User: How does a binder cover a greasy patch between a helix and a sheet when acidic side chains line its rim? My target is a DUF6894 domain-containing protein from Methylobacterium, and my binder is a nanobody.

Target: MPRYFFDVMDSTQSVPDEAGLDCRDLGEACRQAHALIAEAMSGPESTRIDWCAWRVEVRDEARGLVFTVPFLPR

Starting nanobody: EVQLLESGGGLVQPGGSLRLSCAASGRTADINALGWFRQAPGKGREFVATIGKSSGITYYGDSVKGRFTISRDNSKNTAYLQMNSLRAEDTAVYYCAAIDNVLFPIRRSGEEYYWGQGTQVTVSS

This is the structural model for those sequences.
């Protein structure tokens, strides 16, 4: 299975995903990115956070950017 | 209320491995992530690893990257910490926590945590 890495960041800080997750295809990687966003935004303090600049950058094993999911849809 | 029960700690030689378990019970619906923290003698609690409830995506503290693996069995409400290539500096009491945000490494203001009693891991030759 291909492995994808889900780095999370805003304009000033980032949390790299160094372990990655094996996903069958890009569709699964996309679903996992959205699940991560939902979990991050559902906590009790989430309403006090400005998510505007936050995003997940999904990268392949070569660390190349495959796609980006913003926390807030347009 | 949430109750957390850790197991799997012990004495191990450097280079060895241990697997910790954390079983969650009670009102688990509000838990968004499970995590592991540790506290060495004379030090504060250090973040080790976290895993999301739905995503399966994990984040690790810098000192354990590449050696430790967190995993989860949602059908049993249990998180596991596989610790490989253990070193003397990994000696600590390891605590399981139910945390409100999988992004804890960025968001260190975590509040409504539930903690286990801790399990001792000792790495000594």
């Amino acid at each position: 299975m291909p492995r994808y890495f889900f780095d999370v960041m805003d304009s000033t800080q980032s949390v790299p995903d160094e372990a990655g997750l094996d996903c069958r295809d890009l569709g699964e990687a996309c679903r996992q990115a959205h699940a991560l966003i939902a979990e991050a935004m559902s906590g009790p303090e989430s309403t006090r956070i400005d998510w505007c600049a936050w995003r997940v950058e999904v990268r392949d094993e070569a660390r190349g950017l495959v796609f980006t999911v913003p926390f807030l849809p347009r | 209320e949430v109750q957390l029960l850790e197991s799997g700690g012990g004495l191990v030689q450097p280079g060895g491995s241990l697997r910790l378990s954390c079983a969650a019970s009670g009102r688990t619906a509000d838990i968004n992530a499970l995590g592991w923290f540790r506290q060495a003698p004379g030090k504060g609690r250090e973040f080790v690893a976290t895993i999301g409830k739905s995503s399966g995506i994990t984040y690790y503290g810098d000192s354990v990257k590449g050696r430790f693996t967190i995993s989860r069995d949602n059908s049993k409400n249990t998180a596991y910490l596989q610790m490989n290539s253990l070193r003397a500096e990994d000696t600590a009491v390891y605590y399981c926590a139910a945390i409100d945000n999988v992004l804890f490494p960025i968001r260190r203001s975590g509040e409504e945590y539930y903690w286990g009693q801790g399990t001792q891991v000792t790495v000594s030759s």

Model: It has to fit the nonpolar surface while finding partners for any polar groups it buries. The structures and binding effects here are all computed, not measured, and may be mistaken. Numbering is sequential along each chain and follows no antibody scheme.

User: Does L103E in the nanobody bring about stronger binding?

Model: No, predicted binding weakens. Leu103 in CDR3 rests against the target's Val8, Ala40 and Phe71, whereas the glutamate mutant has no reliable placement. Burying a charge among those nonpolar groups is probably costly. The starting design remains our reference.

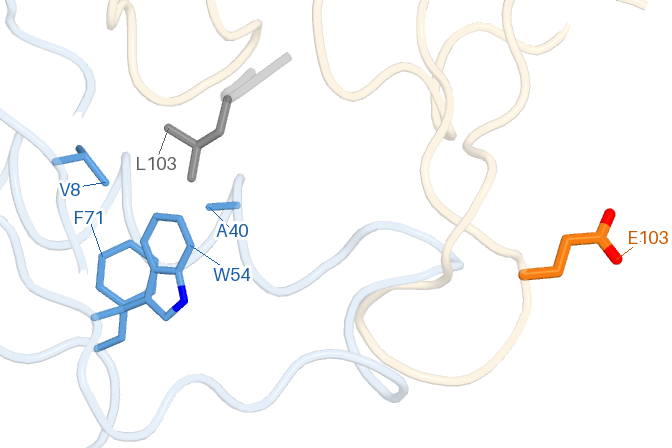
L103E overlaid on the reference pose, with the old side chain gray, the new one orange and target Val8, Ala40 and Phe71 blue. Throughout, dashed lines are the polar contacts of just the one model drawn; the discussion ignores those that don't recur across predictions.

User: What does S55P+Y59L do to affinity?

Model: Lowers it, by prediction, and leaves the binding mode uncertain. In CDR2, Ser55 hydrogen-bonds to target Glu39 through both backbone and side chain, while Tyr59 bonds to the backbone of target Phe6. Proline lacks an amide hydrogen and neither replacement has a hydroxyl, so either could be responsible.

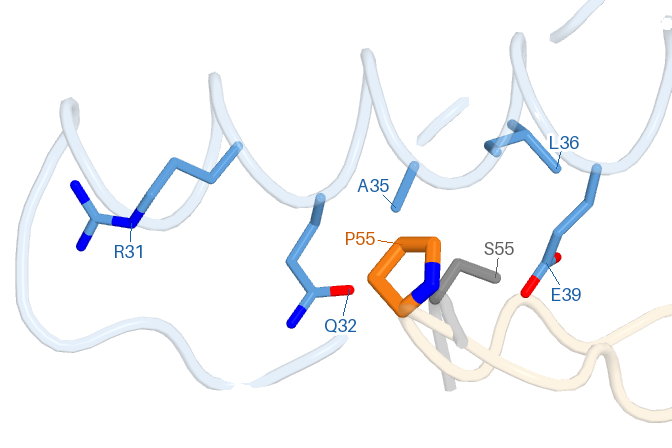
S55P overlaid on the reference pose near target Ala35, Leu36 and Glu39.

User: Is V102P an improvement or a regression?

Model: A large predicted improvement, and it becomes the reference. Val102 in CDR3 only grazes target Leu36 and Glu39, while proline settles against both. Its ring may also hold the loop in a shape that suits the helix.

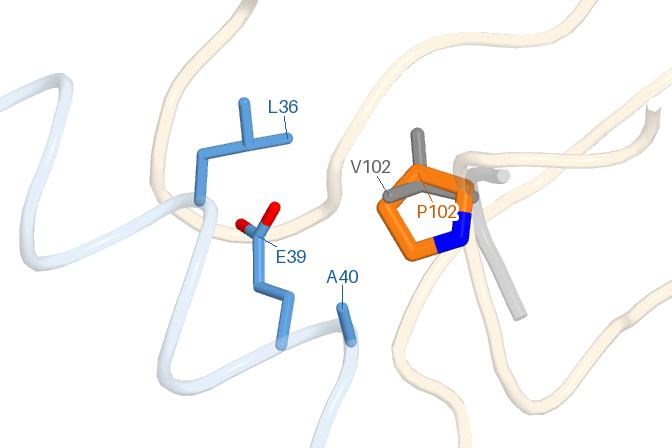
V102P beside target Leu36, Glu39 and Ala40.

User: Does adding S55Y strengthen binding?

Model: No, modelled binding weakens sharply. Ser55 fits against target Ala35 and Leu36 while bonding to Glu39, and the mutant finds no convincing position. An aromatic ring is probably too bulky there.

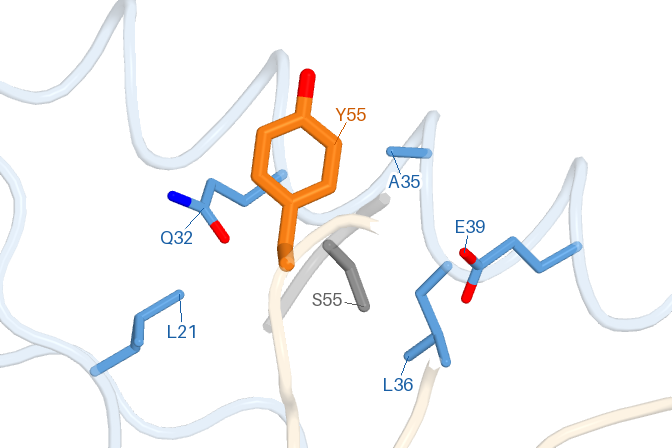
S55Y with target Ala35, Leu36 and Glu39.

User: What does P102L+S109Y do to affinity?

Model: It is predicted to fall. Leu102 keeps proline's contact with target Leu36 but loses Glu39. Also in CDR3, Ser109 brushes target Glu45, while tyrosine finds no lasting partner. The binder's Ser55, Ile57 and Asp100 each lose a contact, although Leu103 gains target Trp54, suggesting a shifted fit.

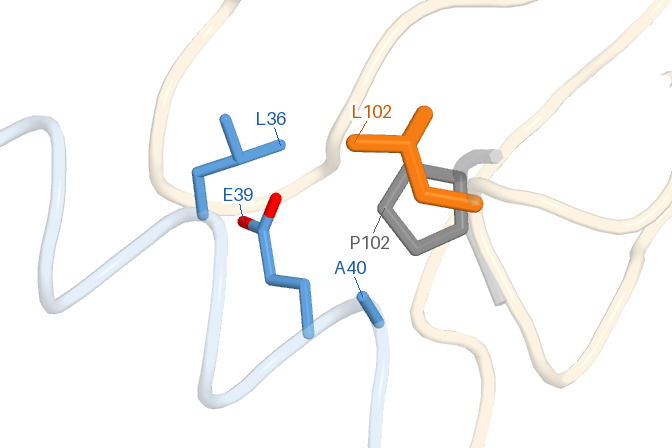
P102L next to target Leu36, Glu39 and Ala40.

User: Is P102S+R108Q a gain or a loss?

Model: A large computed loss, with no dependable complex. The changes remove proline's ring from target Leu36 and Glu39, along with the charge that lets CDR3's Arg108 form a salt bridge to target Glu45. Their effects cannot be separated.

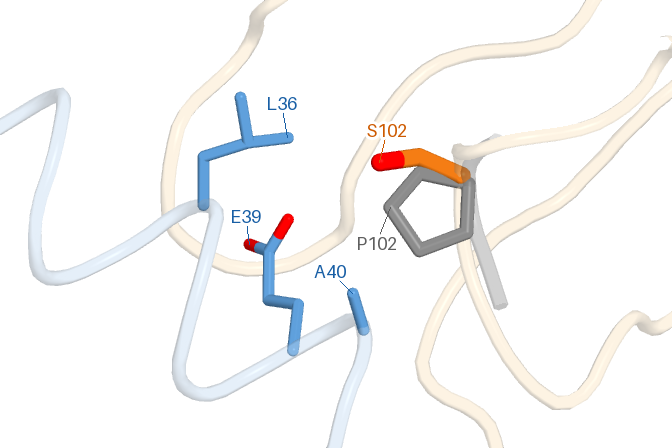
P102S near target Leu36, Glu39 and Ala40.

User: Does G52S+I57L bind more tightly than the reference?

Model: No, it is expected to bind far more weakly, and its placement is unclear. In CDR2, Gly52 skims target Glu39 and Ile57 nestles against target Phe6, Gln32 and Leu36. Serine may crowd the loop, or leucine's different branching may spoil the fit.

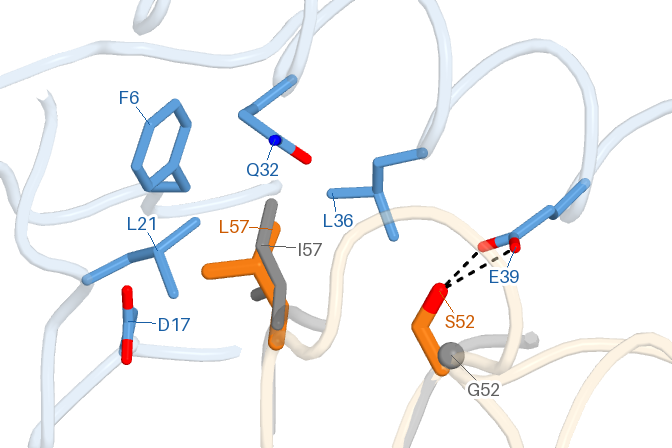
G52S+I57L with target Phe6, Gln32, Leu36 and Glu39.

User: How does N101Y+E111K affect affinity?

Model: Predicted affinity drops steeply, and no clear pose emerges. In CDR3, Asn101 hydrogen-bonds to the backbone of target Ala40, and Glu111 sits near the like-charged target Glu45. Lysine could ease that repulsion, so I suspect the bulky tyrosine, though this pair cannot establish it.

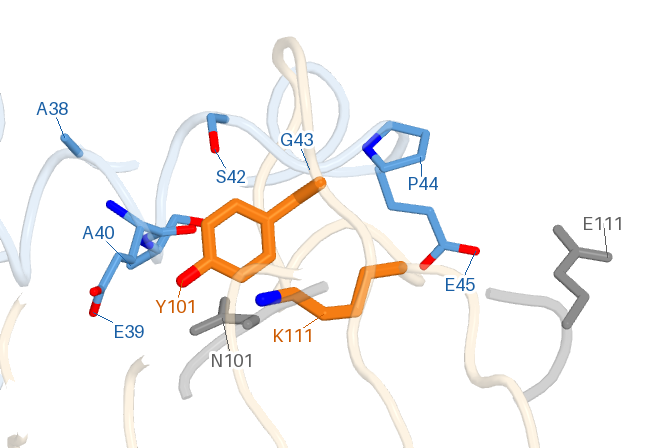
N101Y+E111K overlaid on the reference pose near target Ala40 and Glu45.

User: Is N32H+E112K an improvement or a regression?

Model: A severe predicted regression, without a trustworthy pose. Asn32 in CDR1 touches target Glu39 and hydrogen-bonds to Ser42, a geometry histidine may not reproduce. Glu112 in CDR3 lies near target Glu45, so lysine looks helpful on charge alone, but any benefit is hidden here.

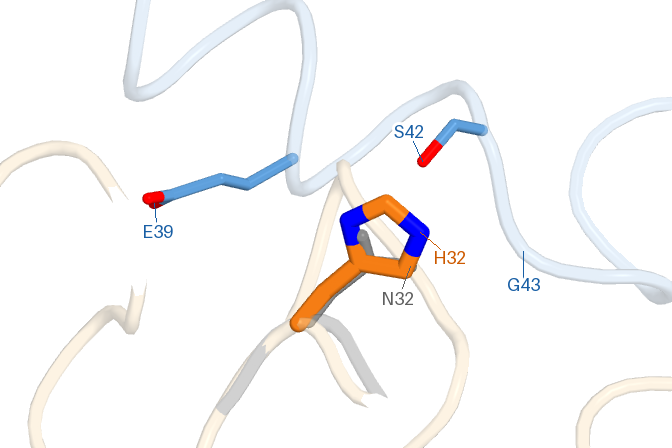
N32H overlaid on the reference pose beside target Glu39, Ser42 and Gly43.

User: Does G52K bring about stronger binding?

Model: No, computed binding is much weaker. Gly52 lies just within reach of target Glu39, yet the lysine mutant cannot be placed reliably despite the opposite charge. Lack of room would fit both this and the earlier mutant with serine here.

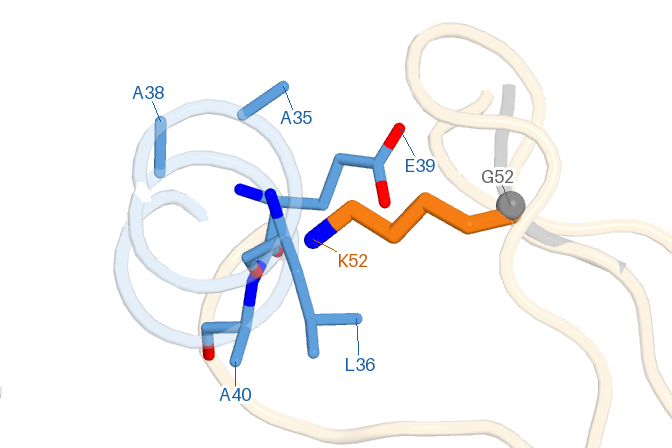
G52K overlaid on the reference pose near target Leu36 and Glu39.

User: What does G56F+R107D do to affinity?

Model: Raises it, in the prediction, and both changes join the reference. Gly56 in CDR2 hardly reaches target Leu21 and Gln32, whereas phenylalanine leans on Leu21 and makes a backbone hydrogen bond with Gln32. Position 107 in CDR3 has no stable contact before or after. That points toward position 56 without isolating it.

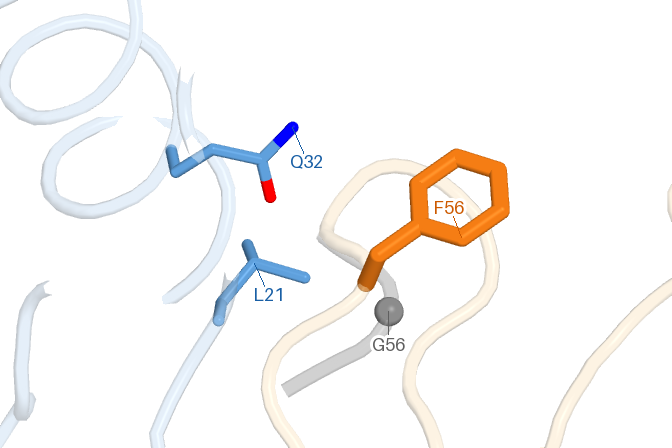
G56F beside target Leu21 and Gln32.

User: Is S55R+F104L a step forward or back?

Model: A long step back in modelled binding, with the pose unresolved. Arginine may not fit where Ser55 meets target Ala35, Leu36 and Glu39. Meanwhile, CDR3's Phe104 lies against target Trp51 and Trp54, and leucine would offer those rings less surface.

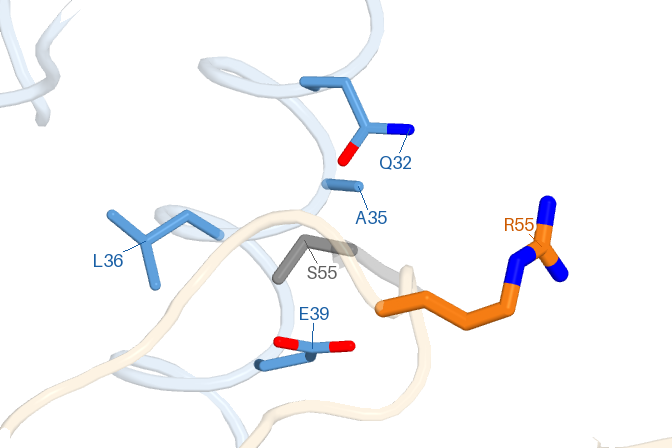
S55R overlaid on the reference pose with target Ala35, Leu36 and Glu39.

User: Does L103T strengthen binding?

Model: No, predicted binding weakens greatly. Leu103 now touches target Val8, Leu36, Ala40 and Phe71, and the mutant has no settled position. Threonine is probably too short and polar for this pocket.

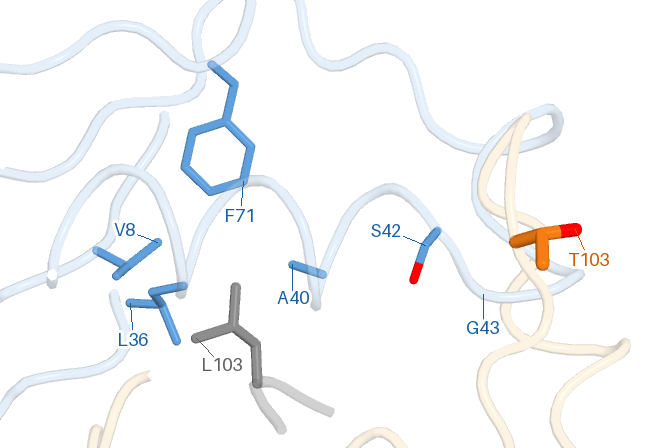
L103T overlaid on the reference pose among target Val8, Leu36, Ala40 and Phe71.

User: What does L103W do to affinity?

Model: Lowers it greatly, as computed. Tryptophan keeps leucine's partners and adds target Val15, Trp51 and Trp54. However, binder Asn101 loses its bond to target Ala40, Pro102 leaves target Glu39, and Tyr59 leaves target Leu36. The larger ring seems to gain its contacts by displacing other parts of the interface.

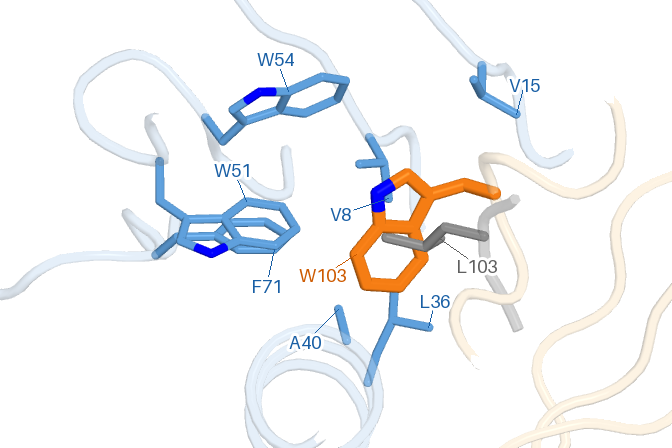
L103W with target Val8, Leu36, Trp51, Trp54 and Phe71.

User: Is N101W an improvement or a regression?

Model: A large predicted regression. Tryptophan touches target Ala40 and Trp51 but gives up the hydrogen bond to Ala40's backbone. Although the binder's Asp100, Ile106 and Arg108 gain contacts, Leu103 loses target Ala40 and Phe71. Unseating that leucine probably outweighs the gains.

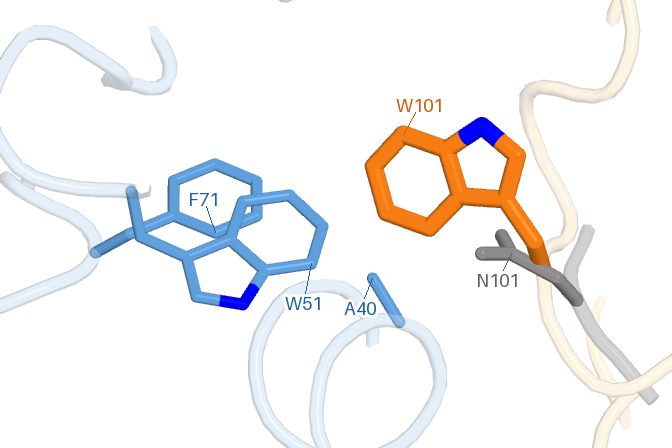
N101W beside target Ala40, Trp51 and Phe71.

User: Does I31G+F56I+D100Y bring about stronger binding?

Model: Yes, stronger binding is predicted, and all three changes enter the reference. In CDR3, Asp100 touches target Pro44, while tyrosine also covers Gly43 and removes a negative charge near an acidic rim. Ile56 preserves the contacts with target Leu21 and Gln32, and position 31 in CDR1 has no steady partner either way. Binder Ser55 trades its side-chain bond to target Glu39 for one to Gln32, and Asn32 loses its bond to target Ser42. No single change can take the credit.

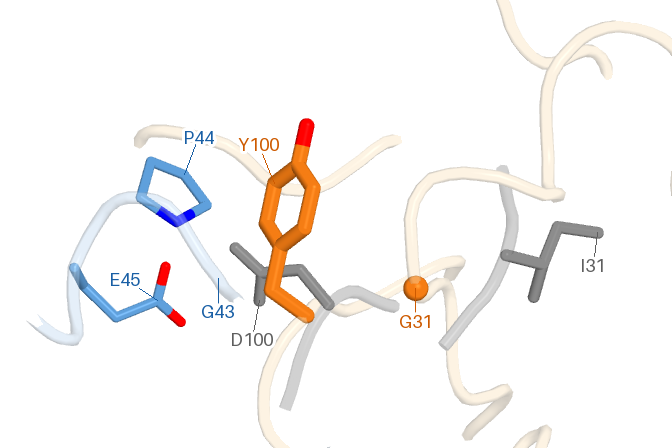
I31G+D100Y with target Gly43, Pro44 and Glu45.

User: What does N101K do to affinity?

Model: Expected affinity falls sharply, with no credible pose. Asn101 in this reference simply rests on target Ala40, so a lost hydrogen bond cannot explain it. As with tyrosine and tryptophan, a larger side chain may not fit.

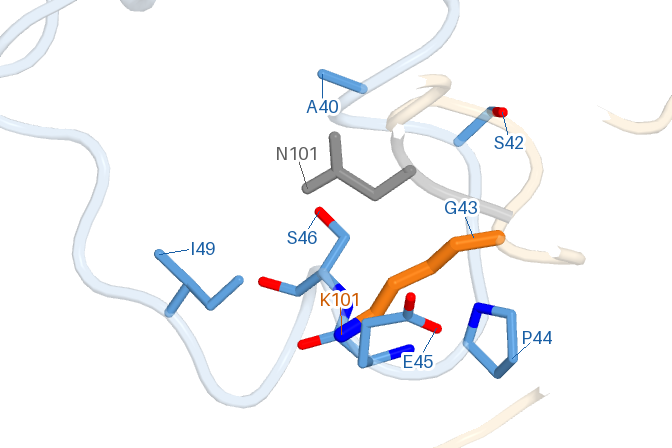
N101K overlaid on the reference pose near target Ala40, Ser42 and Glu45.

User: Is Y100D+P102G a gain or a loss?

Model: A heavy predicted loss, leaving the complex ill defined. The mutant removes tyrosine's ring from target Gly43 and Pro44, and proline's from Glu39. Earlier references accommodate Asp100, so glycine's flexibility is a plausible cause, but both changes may contribute.

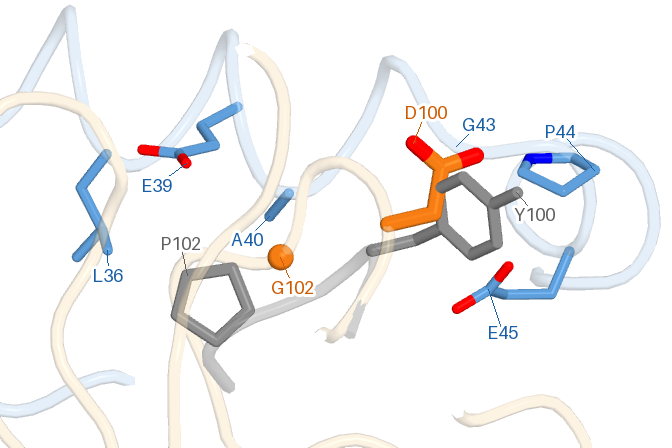
Y100D+P102G overlaid on the reference pose with target Glu39, Gly43 and Pro44.

User: Does S54K+L103M bind more tightly?

Model: No, modelled binding weakens. Lys54 in CDR2 keeps serine's backbone bond to target Glu39 and adds packing there, Met103 meets the same pocket residues as leucine, and binder Pro102 loses Glu39. These small differences do not clearly explain the result.

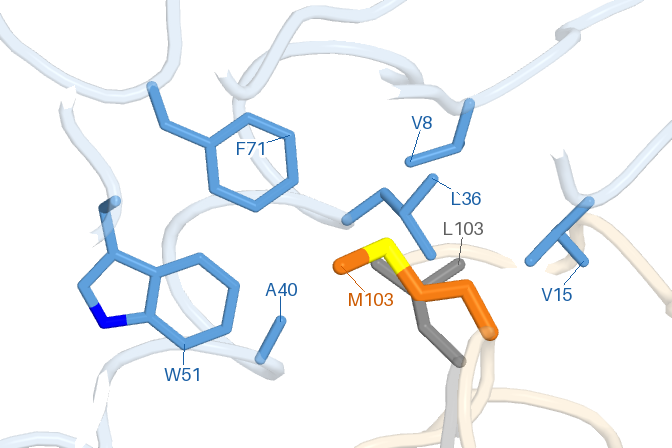
L103M among target Val8, Leu36, Ala40 and Phe71.

User: Which design comes out best overall?

Model: The one carrying I31G+G56I+D100Y+V102P+R107D. It is predicted to bind far better than the start, with a confidently modelled interface.

Final nanobody: EVQLLESGGGLVQPGGSLRLSCAASGRTADGNALGWFRQAPGKGREFVATIGKSSIITYYGDSVKGRFTISRDNSKNTAYLQMNSLRAEDTAVYYCAAIYNPLFPIDRSGEEYYWGQGTQVTVSS

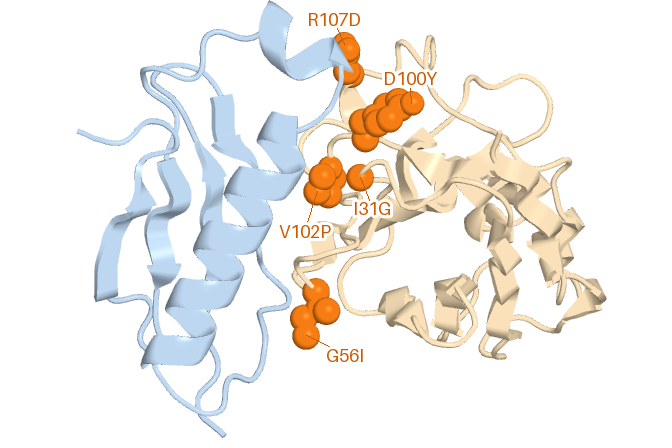
The final complex, with the target pale blue, the binder pale orange and side chains that differ from the start as orange spheres.

User: What does this target want from a binder?

Model: The predictions favor a closely fitted CDR3. That means leucine at 103 in the target's Val8, Leu36, Ala40 and Phe71 pocket, compact asparagine at 101, and proline at 102 against the helix, the only beneficial change seen on its own. Aromatic rings at 100 and 104 cover target Pro44 and the Trp51 and Trp54 pair, respectively, though their support comes from combined changes.

In CDR2, they favor small residues at 52 and 55, with backbone bonds from positions 53 to 55 holding target Glu39. Nonpolar side chains at 56 and 57 cover target Leu21 and Phe6, Tyr59 bonds to the target's backbone, and framework Lys65 pairs with target Glu18.

They argue against polar or oversized residues at 103, bulk at 52, 55 or 101, and giving up Pro102. They also give no support to adding positive charge merely because the rim is acidic, since a side chain apparently has to fit before its charge can help.